# Variants of an antibody Fv against a DUF6881 protein

The target is a DUF6881 domain-containing protein from Bacillota.

Target sequence: MERNIEYIQLFMEYESDDMPMVYFYEVDVNDDRFALRAIEIFVDRTVKFYNDLYCDVVEVCPIPTVDELNEKVWGEGFYATIISKGKFDEIWNTGIYNESLTAT

Starting Fv, with heavy (HC) and light (LC) chains each numbered sequentially: VH: EVQLVQSGAEVKKPGSSVKVSCKASGGTFSSYYISWVRQAPGQGLEWMGAIYPKKGIANYAQKFQGRVTITADESTSTAYMELSSLRSEDTAVYYCARQGLTRPYLEYWGQGTLVTVSS VL: NFMLTQPHSVSESPGKTVTISCTRSSGSVRFFNIQWYQQRPGSAPTTVIYEYNKRASGVPDRFSGSIDSSSNSASLTISGLKTEDEADYYCQSSFPFRVHLIFGGGTKLTVL

Modelled complex:
């Protein structure tokens, strides 16, 4: 089966100790858009990694398209962009995110 | 048009189990969550859990963890909710409902199944 | 986790406008959409509003939804109130990346 993989960066412009501010998704488009891997960046820049959709912590839904996210299907404060595999893999392999926590 | 048809009312004794069925028609069964919501007499709505039939993956509310099992059979387009160790406070109407994969709301509801738990 | 708080009951006369509130205890309503369901006596719930302000198919234009970030609340507004609008109304929210749904306690609307 050929995979069609899409990489999404999603900002949730809401500061909380309990919630990530930036999300990264590796999305299998041909498998109902379930994420293969996910990265969560918190306000203190702590990084959490997921490579099992139903690990102990996270109930994972399929990921909407960037256009759907930017049409606010998950809420007003979300903003999404397509990113490269290279950008995703760099954060995944290093555990370091130094860019902005907000889209602006 | 999407329809969700549930099994009929049941009367159960405390300590027993109940299994309610929810048969979907008029749409693609495997492409949506089937959620289960209950409502005790005179009370509000309470989400119990959901299943994604295509992958057989179920999620449960913490309150029901260990007592509820949600399953699906794609070949019959039917989801099941089984609640064990029944108590009188489990007397309620049990609804199934279709939930979109990326949209956290319920669009189509079954007619409800009354489960009465009495000694 | 969070709670959704609704008034226990509201009432208003036919032809008037009523607003039912739903306050989310934590997490902004800007990021965690509010849905509204109507349940007439003896019936299953039906979806009225999804994604805070979108009407479900077949729902009249007199039903509308809104949010207020400063009070962290959503509102269901019913204008031109009719006797068939007498029902229980539930708000619902979630975390967008999770399947788990949380309902408010419900509001009984009486049309006098």
């Amino acid at each position: 089966m050929e995979r069609n993989i899409e990489y999404i960066q999603l900002f949730m412009e809401y500061e909380s100790d309990d919630m990530p501010m930036v999300y990264f998704y590796e999305v299998d488009v041909n498998d109902d858009r379930f994420a293969l891997r996910a990265i969560e960046i918190f306000v203190d820049r702590t990084v959490k990694f997921y490579n099992d959709l139903y690990c102990d912590v996270v109930e994972v839904c399929p990921i909407p398209t960037v256009d759907e996210l930017n049409e606010k299907v998950w809420g007003e404060g979300f903003y999404a962009t397509i990113i490269s595999k290279g950008k995703f893999d760099e954060i995944w392999n290093t555990g370091i995110y130094n860019e902005s926590l907000t889209a602006t | 048009e999407v329809q969700l048809v549930q099994s009929g009312a049941e009367v159960k004794k405390p300590g027993s189990s109940v299994k309610v069925s929810c048969k979907a028609s008029g749409g693609t069964f495997s492409s949506y969550y089937i959620s289960w919501v209950r409502q005790a007499p005179g009370q509000g709505l309470e989400w119990m859990g959901a299943i994604y039939p295509k992958k057989g993956i179920a999620n449960y509310a913490q309150k029901f963890q260990g007592r509820v099992t949600i399953t699906a059979d794609e070949s019959t387009s039917t989801a099941y909710m089984e609640l064990s160790s029944l108590r009188s406070e489990d007397t309620a109407v049990y609804y199934c409902a279709r939930q979109g994969l990326t949209r956290p709301y319920l669009e189509y509801w079954g007619q409800g199944t009354l489960v009465t738990v009495s000694s | 986790n969070f709670m959704l708080t609704q008034p226990h009951s509201v009432s208003e006369s036919p032809g008037k406008t009523v607003t039912i509130s739903c306050t989310r205890s934590s997490g902004s309503v800007r990021f965690f959409n509010i849905q509204w369901y109507q349940q007439r006596p003896g019936s299953a719930p039906t979806t009225v509003i999804y994604e805070y302000n979108k009407r479900a198919s077949g729902v009249p234009d007199r039903f509308s939804g809104s949010i207020d970030s400063s009070s962290n609340s959503a509102s269901l507004t019913i204008s031109g109130l009719k006797t068939e609008d007498e029902a229980d109304y539930y708000c619902q929210s979630s975390f967008p990346f999770r399947v788990h749904l949380i309902f408010g306690g419900g509001t009984k609307l009486t049309v006098l």

All structures here are computed models of the complex, so the binding outcomes are predictions rather than measurements.

## The CDR1 and CDR2 loops

Step 1 pairs HC p.Tyr33Met with HC p.Ile57Leu. Tyr33 only grazes target Phe34 and Val60 to Pro62, while Ile57 rests on target Tyr54. The pair is predicted to be tolerated, with no real change, so the start remains the incumbent. Met33 finds no stable partner and Leu57 keeps the Tyr54 contact, suggesting that little packing is lost.

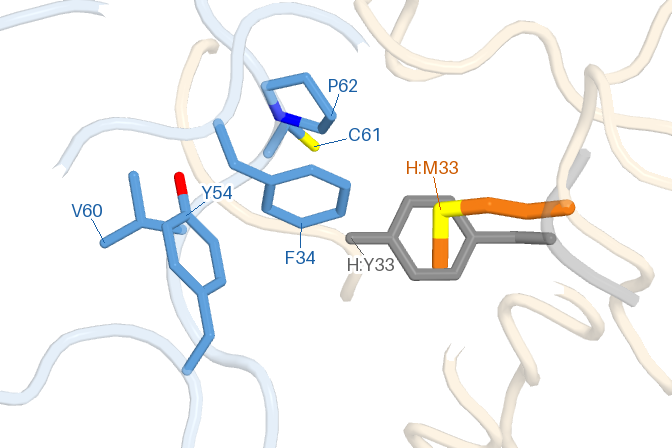
HC p.Tyr33Met, with the old side chain gray, the new one orange, and target Phe34, Tyr54 and Val60 to Pro62 blue. Only one of the repeated predictions is pictured each time, with dashes for its possible hydrogen bonds; the description keeps to bonds found in a majority of the models.

Step 2 is LC p.Ser28Asp, at a CDR-L1 serine lying against target Tyr14. It too is predicted to be tolerated without benefit, and is not kept. Aspartate preserves that contact, although LC Arg30 loses a backbone hydrogen bond to target Gly77.

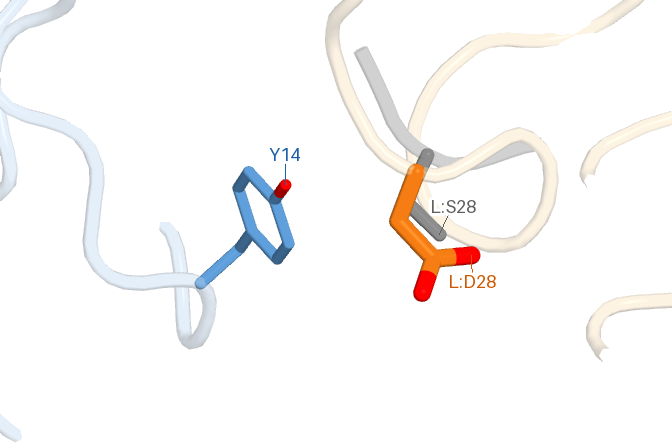
LC p.Ser28Asp beside target Tyr14.

Step 3 combines HC p.Tyr52Ile and LC p.Tyr52Asp. The HC tyrosine hydrogen-bonds to target Asp32 and leans on Phe34, while the LC tyrosine bonds to target Glu76. The combination is predicted to be damaging. No reliable binding geometry emerges, so lost hydrogen bonds and repulsion from Glu76 are only possible explanations.

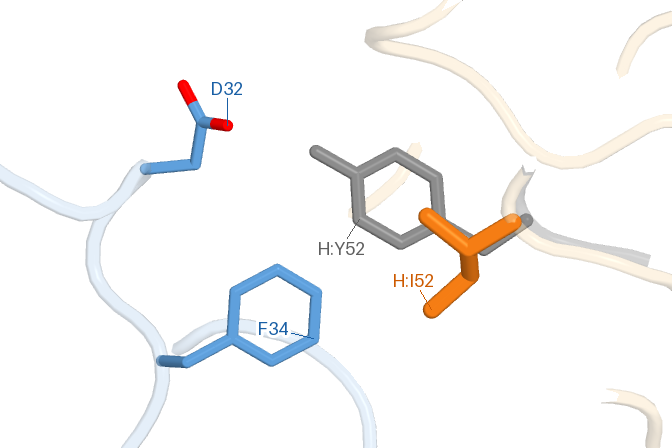
HC p.Tyr52Ile near target Asp32 and Phe34.

## Around target Trp74 and Tyr14

Step 4 makes LC p.Phe97Pro in CDR-L3, where phenylalanine contacts target Tyr23 and Trp74 and shares a backbone hydrogen bond with Cys61. The swap is predicted to be advantageous and gives a new incumbent. Proline keeps the bond and sits against target Val60 and Trp74, while LC Asn33 gains packing and a backbone bond with Trp74. Its compact ring may hold the loop in a shape that suits this hydrophobic patch.

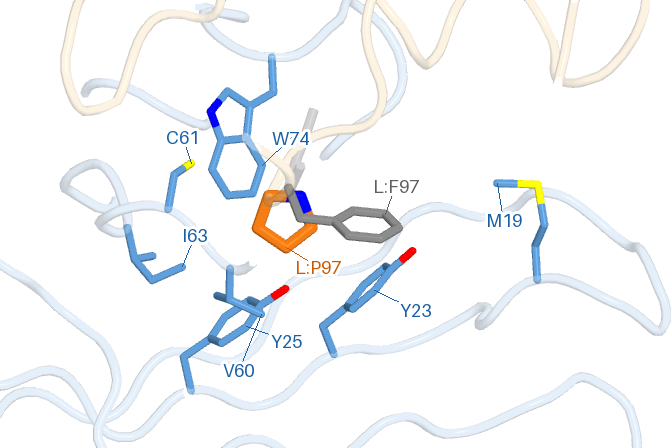
LC p.Phe97Pro among target Tyr23, Val60, Cys61 and Trp74.

Step 5 repeats LC p.Ser28Asp, with the serine still against target Tyr14. On this background it is predicted to be damaging. Asp28 retains Tyr14, but LC Asn33 loses its new contacts with target Trp74, so the cost may be indirect.

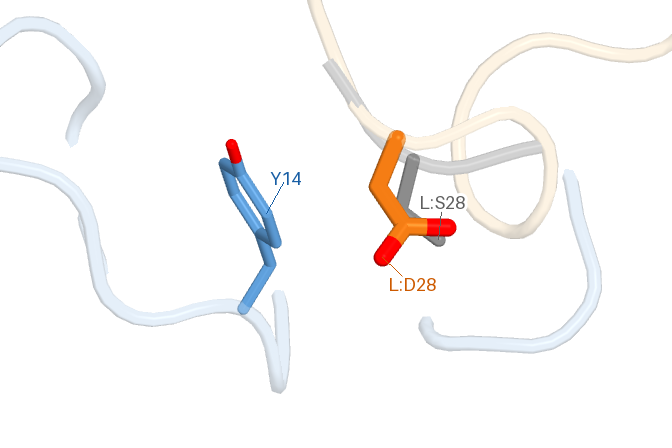
LC p.Ser28Asp next to target Tyr14.

Step 6 joins LC p.Phe32His and LC p.Tyr52Thr. Phe32 lies on target Met12 and Met19, and Tyr52 on target Gly75 and Glu76. Together the swaps are predicted to be damaging. His32 merely brushes target Glu15 and Trp74, and Thr52 has no lasting contact. A new salt bridge from LC Arg30 to target Glu13 apparently cannot repay the lost aromatic packing.

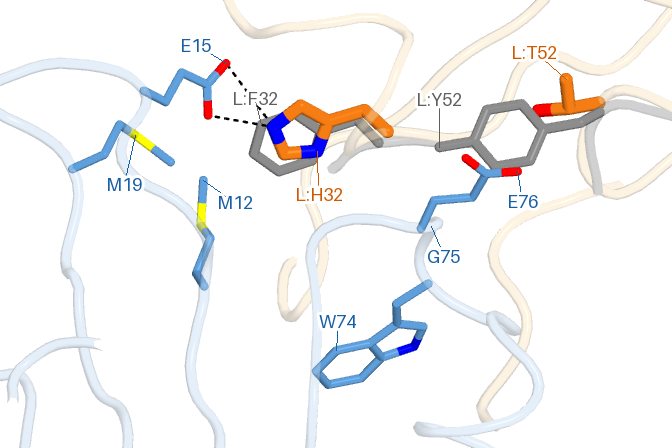
LC p.Phe32His and LC p.Tyr52Thr with target Met12, Glu15, Met19 and Trp74 to Glu76.

Step 7 brings LC p.Asn33Ser and LC p.Pro97Leu. Asn33 bonds to the backbone of target Val73 and Trp74, and Pro97 touches target Val60 and Trp74. This variant is predicted to be damaging. The hydrogen bonds survive, but Ser33 no longer packs against Trp74, and Leu97 exchanges Val60 for target Tyr25. Either swap could loosen the fit.

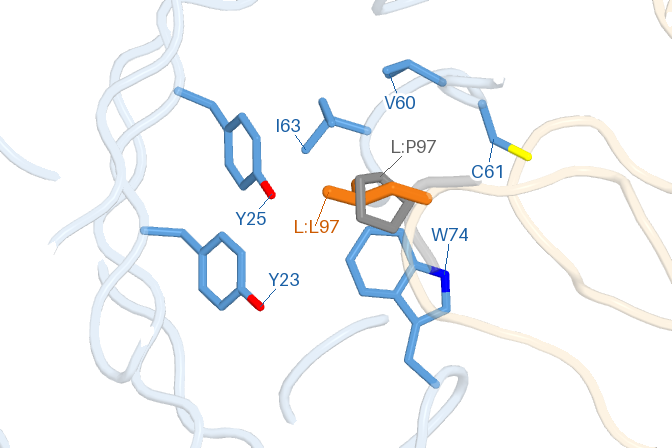
LC p.Pro97Leu with target Tyr25, Val60, Cys61 and Trp74.

Step 8 introduces HC p.Tyr52Ser and LC p.Phe31Gly. The tyrosine engages target Asp32 and Phe34, and the phenylalanine spans target Met12 to Tyr14, Gly77 and Phe78. The pair is predicted to be advantageous, and both swaps enter the incumbent. Neither new residue makes much contact, but HC Tyr33 gains packing on target Cys61, HC Ile57 on Tyr54, and HC Lys54 forms a salt bridge to Asp31. Less bulk may let the Fv settle better, though neither swap can be credited alone.

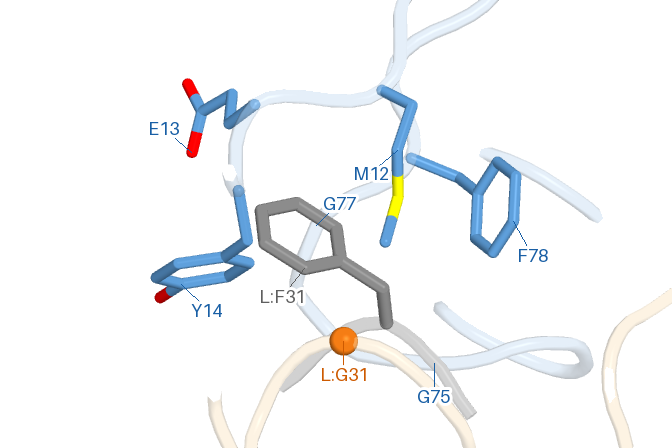
LC p.Phe31Gly facing target Met12 to Tyr14, Gly77 and Phe78.

## The HC loops around target Pro62

Step 9 tests HC p.Lys55Met with HC p.Thr102Trp. Lys55 forms a salt bridge with target Asp31 and touches Phe34. Thr102, in CDR-H3, sits on target Pro62 and Pro64 and bonds through its backbone to Trp74. The result is predicted to be severely damaging. The model cannot place this variant reliably, but methionine cannot form the salt bridge, and tryptophan may be too large for the threonine's site.

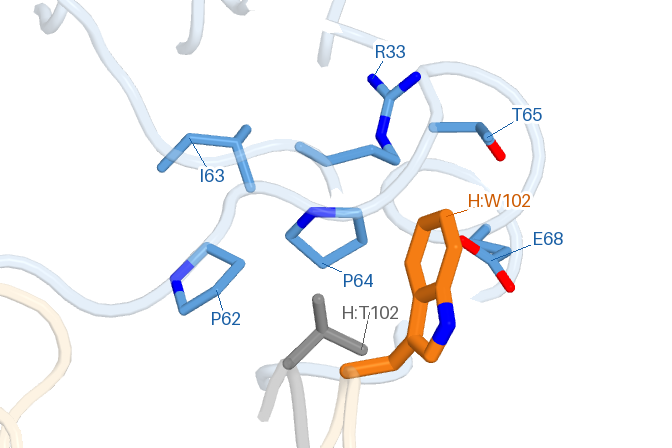
HC p.Thr102Trp, overlaid on the incumbent's pose, near target Pro62, Ile63, Pro64 and Glu68.

In step 10, HC p.Tyr33Trp accompanies HC p.Ile57Asp. Tyr33 now rests on target Cys61 and Pro62, and Ile57 on target Tyr54. These swaps are predicted to be strongly damaging, again without a trustworthy complex. The larger ring could crowd the target loop, and aspartate is probably a poor partner for an aromatic face.

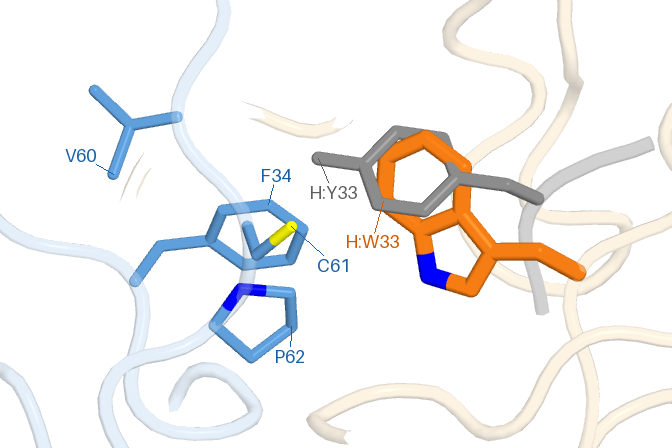
HC p.Tyr33Trp near target Phe34 and Val60 to Pro62.

Step 11 uses HC p.Tyr33Ile and HC p.Leu101Ile. Both original residues touch target Pro62, with Tyr33 also on Cys61 and Leu101 on Asp32. The change is predicted to be highly damaging. Ile33 only skims target Val60, and Ile101 keeps Pro62 alone. Shape and reach seem to matter here beyond simple hydrophobicity.

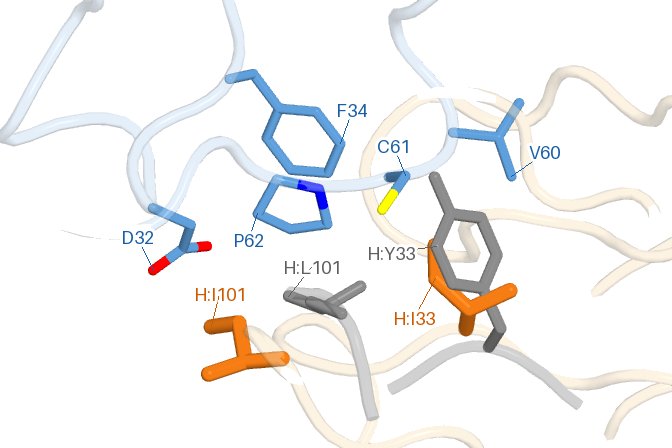
HC p.Tyr33Ile and HC p.Leu101Ile with target Asp32, Phe34 and Val60 to Pro62.

## CDR-L1 and CDR-L3

Step 12 is LC p.Gly31Ile, at a glycine with only glancing contacts around target Tyr14 and Phe78. It is predicted to be severely damaging. Isoleucine recovers much of the former phenylalanine's packing, yet LC Arg30 loses its packing on target Tyr14 and LC Asn33 lets go of Trp74. A bulky residue here probably makes its contacts at its neighbours' expense.

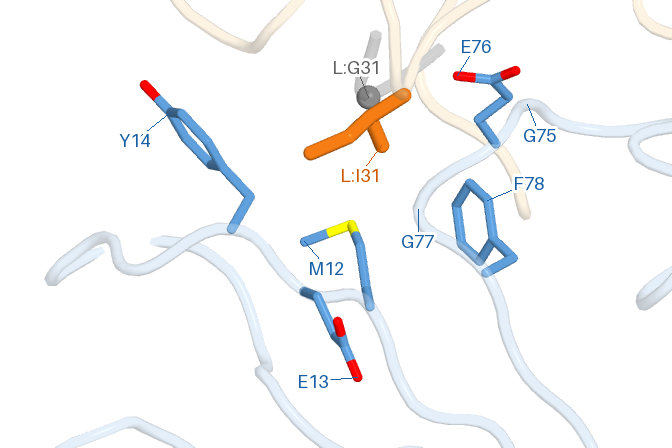
LC p.Gly31Ile with target Met12 to Tyr14 and Gly75 to Phe78.

Step 13 applies LC p.Pro97Met, where proline now meets target Tyr25, Val60 and Trp74. Methionine is predicted to be strongly damaging. It keeps Tyr25 and the Cys61 bond but trades Val60 and Trp74 for target Ala38 and Ile63. HC Leu101 also leaves target Asp32 and LC Phe32 leaves Met12, suggesting that the longer side chain shifts the wider interface.

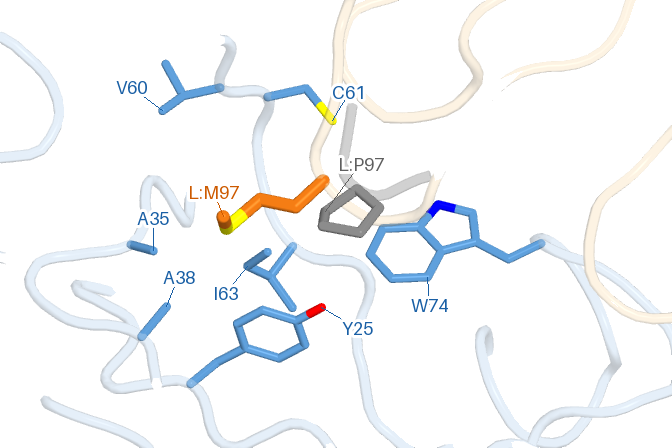
LC p.Pro97Met among target Tyr25, Ala38, Val60, Ile63 and Trp74.

Step 14 tries LC p.Pro97Leu alone, starting from those same proline contacts. This is also predicted to be highly damaging. Leucine reaches target Tyr25, Val58 and Ile63 while losing Val60, Trp74 and the Cys61 bond. The site appears to favor proline's geometry over a larger hydrophobic group.

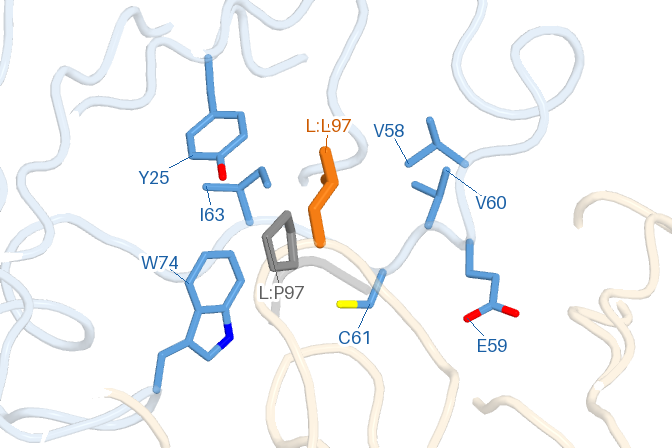
LC p.Pro97Leu among target Tyr25, Val58, Cys61, Ile63 and Trp74.

## Contacts with target Tyr54, Tyr14 and Val60

Step 15 combines HC p.Tyr33Thr, at the contact with target Cys61 and Pro62, and HC p.Ile57Arg, at the contact with target Tyr54. The pair is predicted to be damaging. Arg57 still lies on Tyr54, whereas Thr33 has no persistent partner, making the missing ring a plausible but unproven cause.

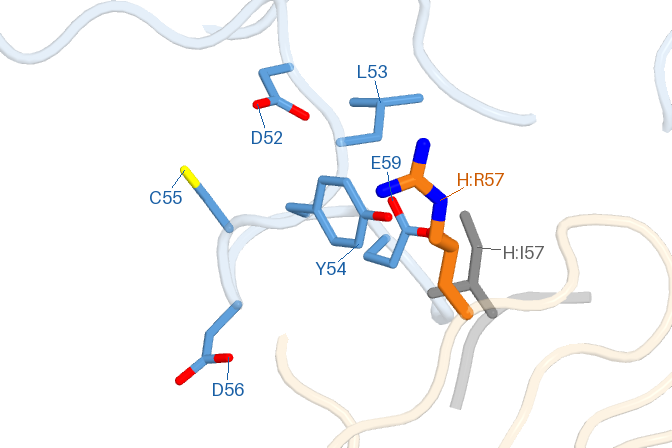
HC p.Ile57Arg near target Asp52 to Asp56 and Glu59.

Step 16 couples LC p.Ser28Asp with LC p.Tyr52Asn. Ser28 touches target Tyr14, while Tyr52 by now only grazes target Gly75 and Glu76. The combination is predicted to be advantageous and becomes the incumbent. Asp28 keeps Tyr14, and Asn52 hardly reaches Glu76. LC Phe95 gains target Met19 and LC Pro97 gains Tyr23, but LC Arg30 loses a salt bridge to Glu76 and LC Asn33 its bond to Trp74. These mixed changes do not clearly explain the gain.

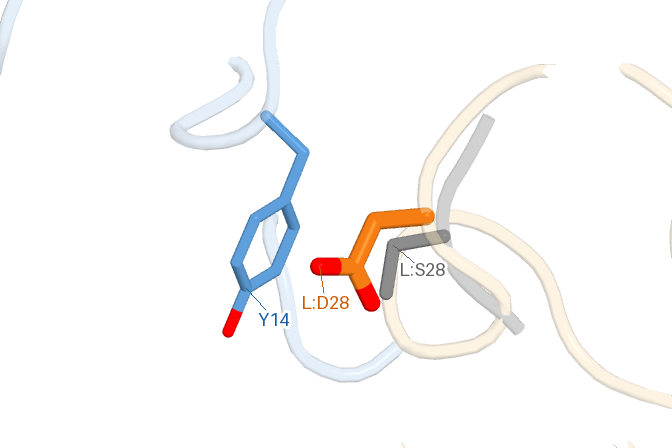
LC p.Ser28Asp alongside target Tyr14.

Step 17 pairs LC p.Asn33Ser with LC p.Pro97Phe. Asn33 bonds to the backbone of target Lys72 and Val73, and Pro97 contacts target Tyr23, Val60 and Trp74. The swaps are predicted to be severely damaging. Ser33 moves to Trp74, and Phe97 extends to target Tyr25, Ala35, Ala38 and Ile63. Meanwhile LC Phe32 loses target Met12 and Phe78, and HC Arg103 loses Val73, so local packing may again come at a cost elsewhere.

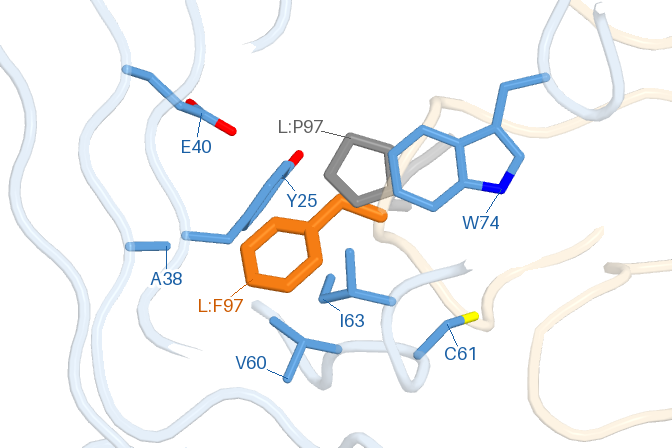
LC p.Pro97Phe among target Tyr25, Ala38, Val60, Ile63 and Trp74.

## The whole interface

The best design is the incumbent from step 16, predicted to be far better than the start. It carries HC p.Tyr52Ser together with LC p.Ser28Asp, p.Phe31Gly, p.Tyr52Asn and p.Phe97Pro.

Final sequence: VH: EVQLVQSGAEVKKPGSSVKVSCKASGGTFSSYYISWVRQAPGQGLEWMGAISPKKGIANYAQKFQGRVTITADESTSTAYMELSSLRSEDTAVYYCARQGLTRPYLEYWGQGTLVTVSS VL: NFMLTQPHSVSESPGKTVTISCTRSSGDVRGFNIQWYQQRPGSAPTTVIYENNKRASGVPDRFSGSIDSSSNSASLTISGLKTEDEADYYCQSSFPPRVHLIFGGGTKLTVL

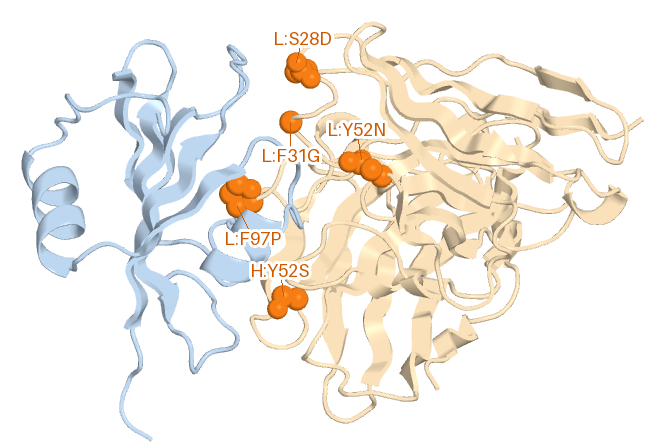
The final complex, with the target pale blue, the binder pale orange and the side chains that differ from the start as orange spheres.

The predictions favor a close fit around target Val60 to Pro64 and Trp74, supplied by LC Pro96 and Pro97, the ring of HC Tyr33, and HC Leu101 and Thr102. Basic side chains meet the target's acids, with HC Lys54 and Lys55 at the Asp31 and Asp32 patch and HC Arg103 at Glu68. Aromatic LC Phe32 and Phe95 cover the surface around target Met19, while LC Arg30 and Asn33 hydrogen-bond to the target backbone.

The clearest preferences, backed by single swaps, are proline at LC 97 and glycine at LC 31, where larger hydrophobic residues fare worse despite making new contacts. Paired swaps argue more tentatively against replacing HC Tyr33 once it is engaged, enlarging HC Thr102 or removing the charge of HC Lys55. LC Asp28 appears in neutral, damaging and advantageous variants, so the predictions support it only in context.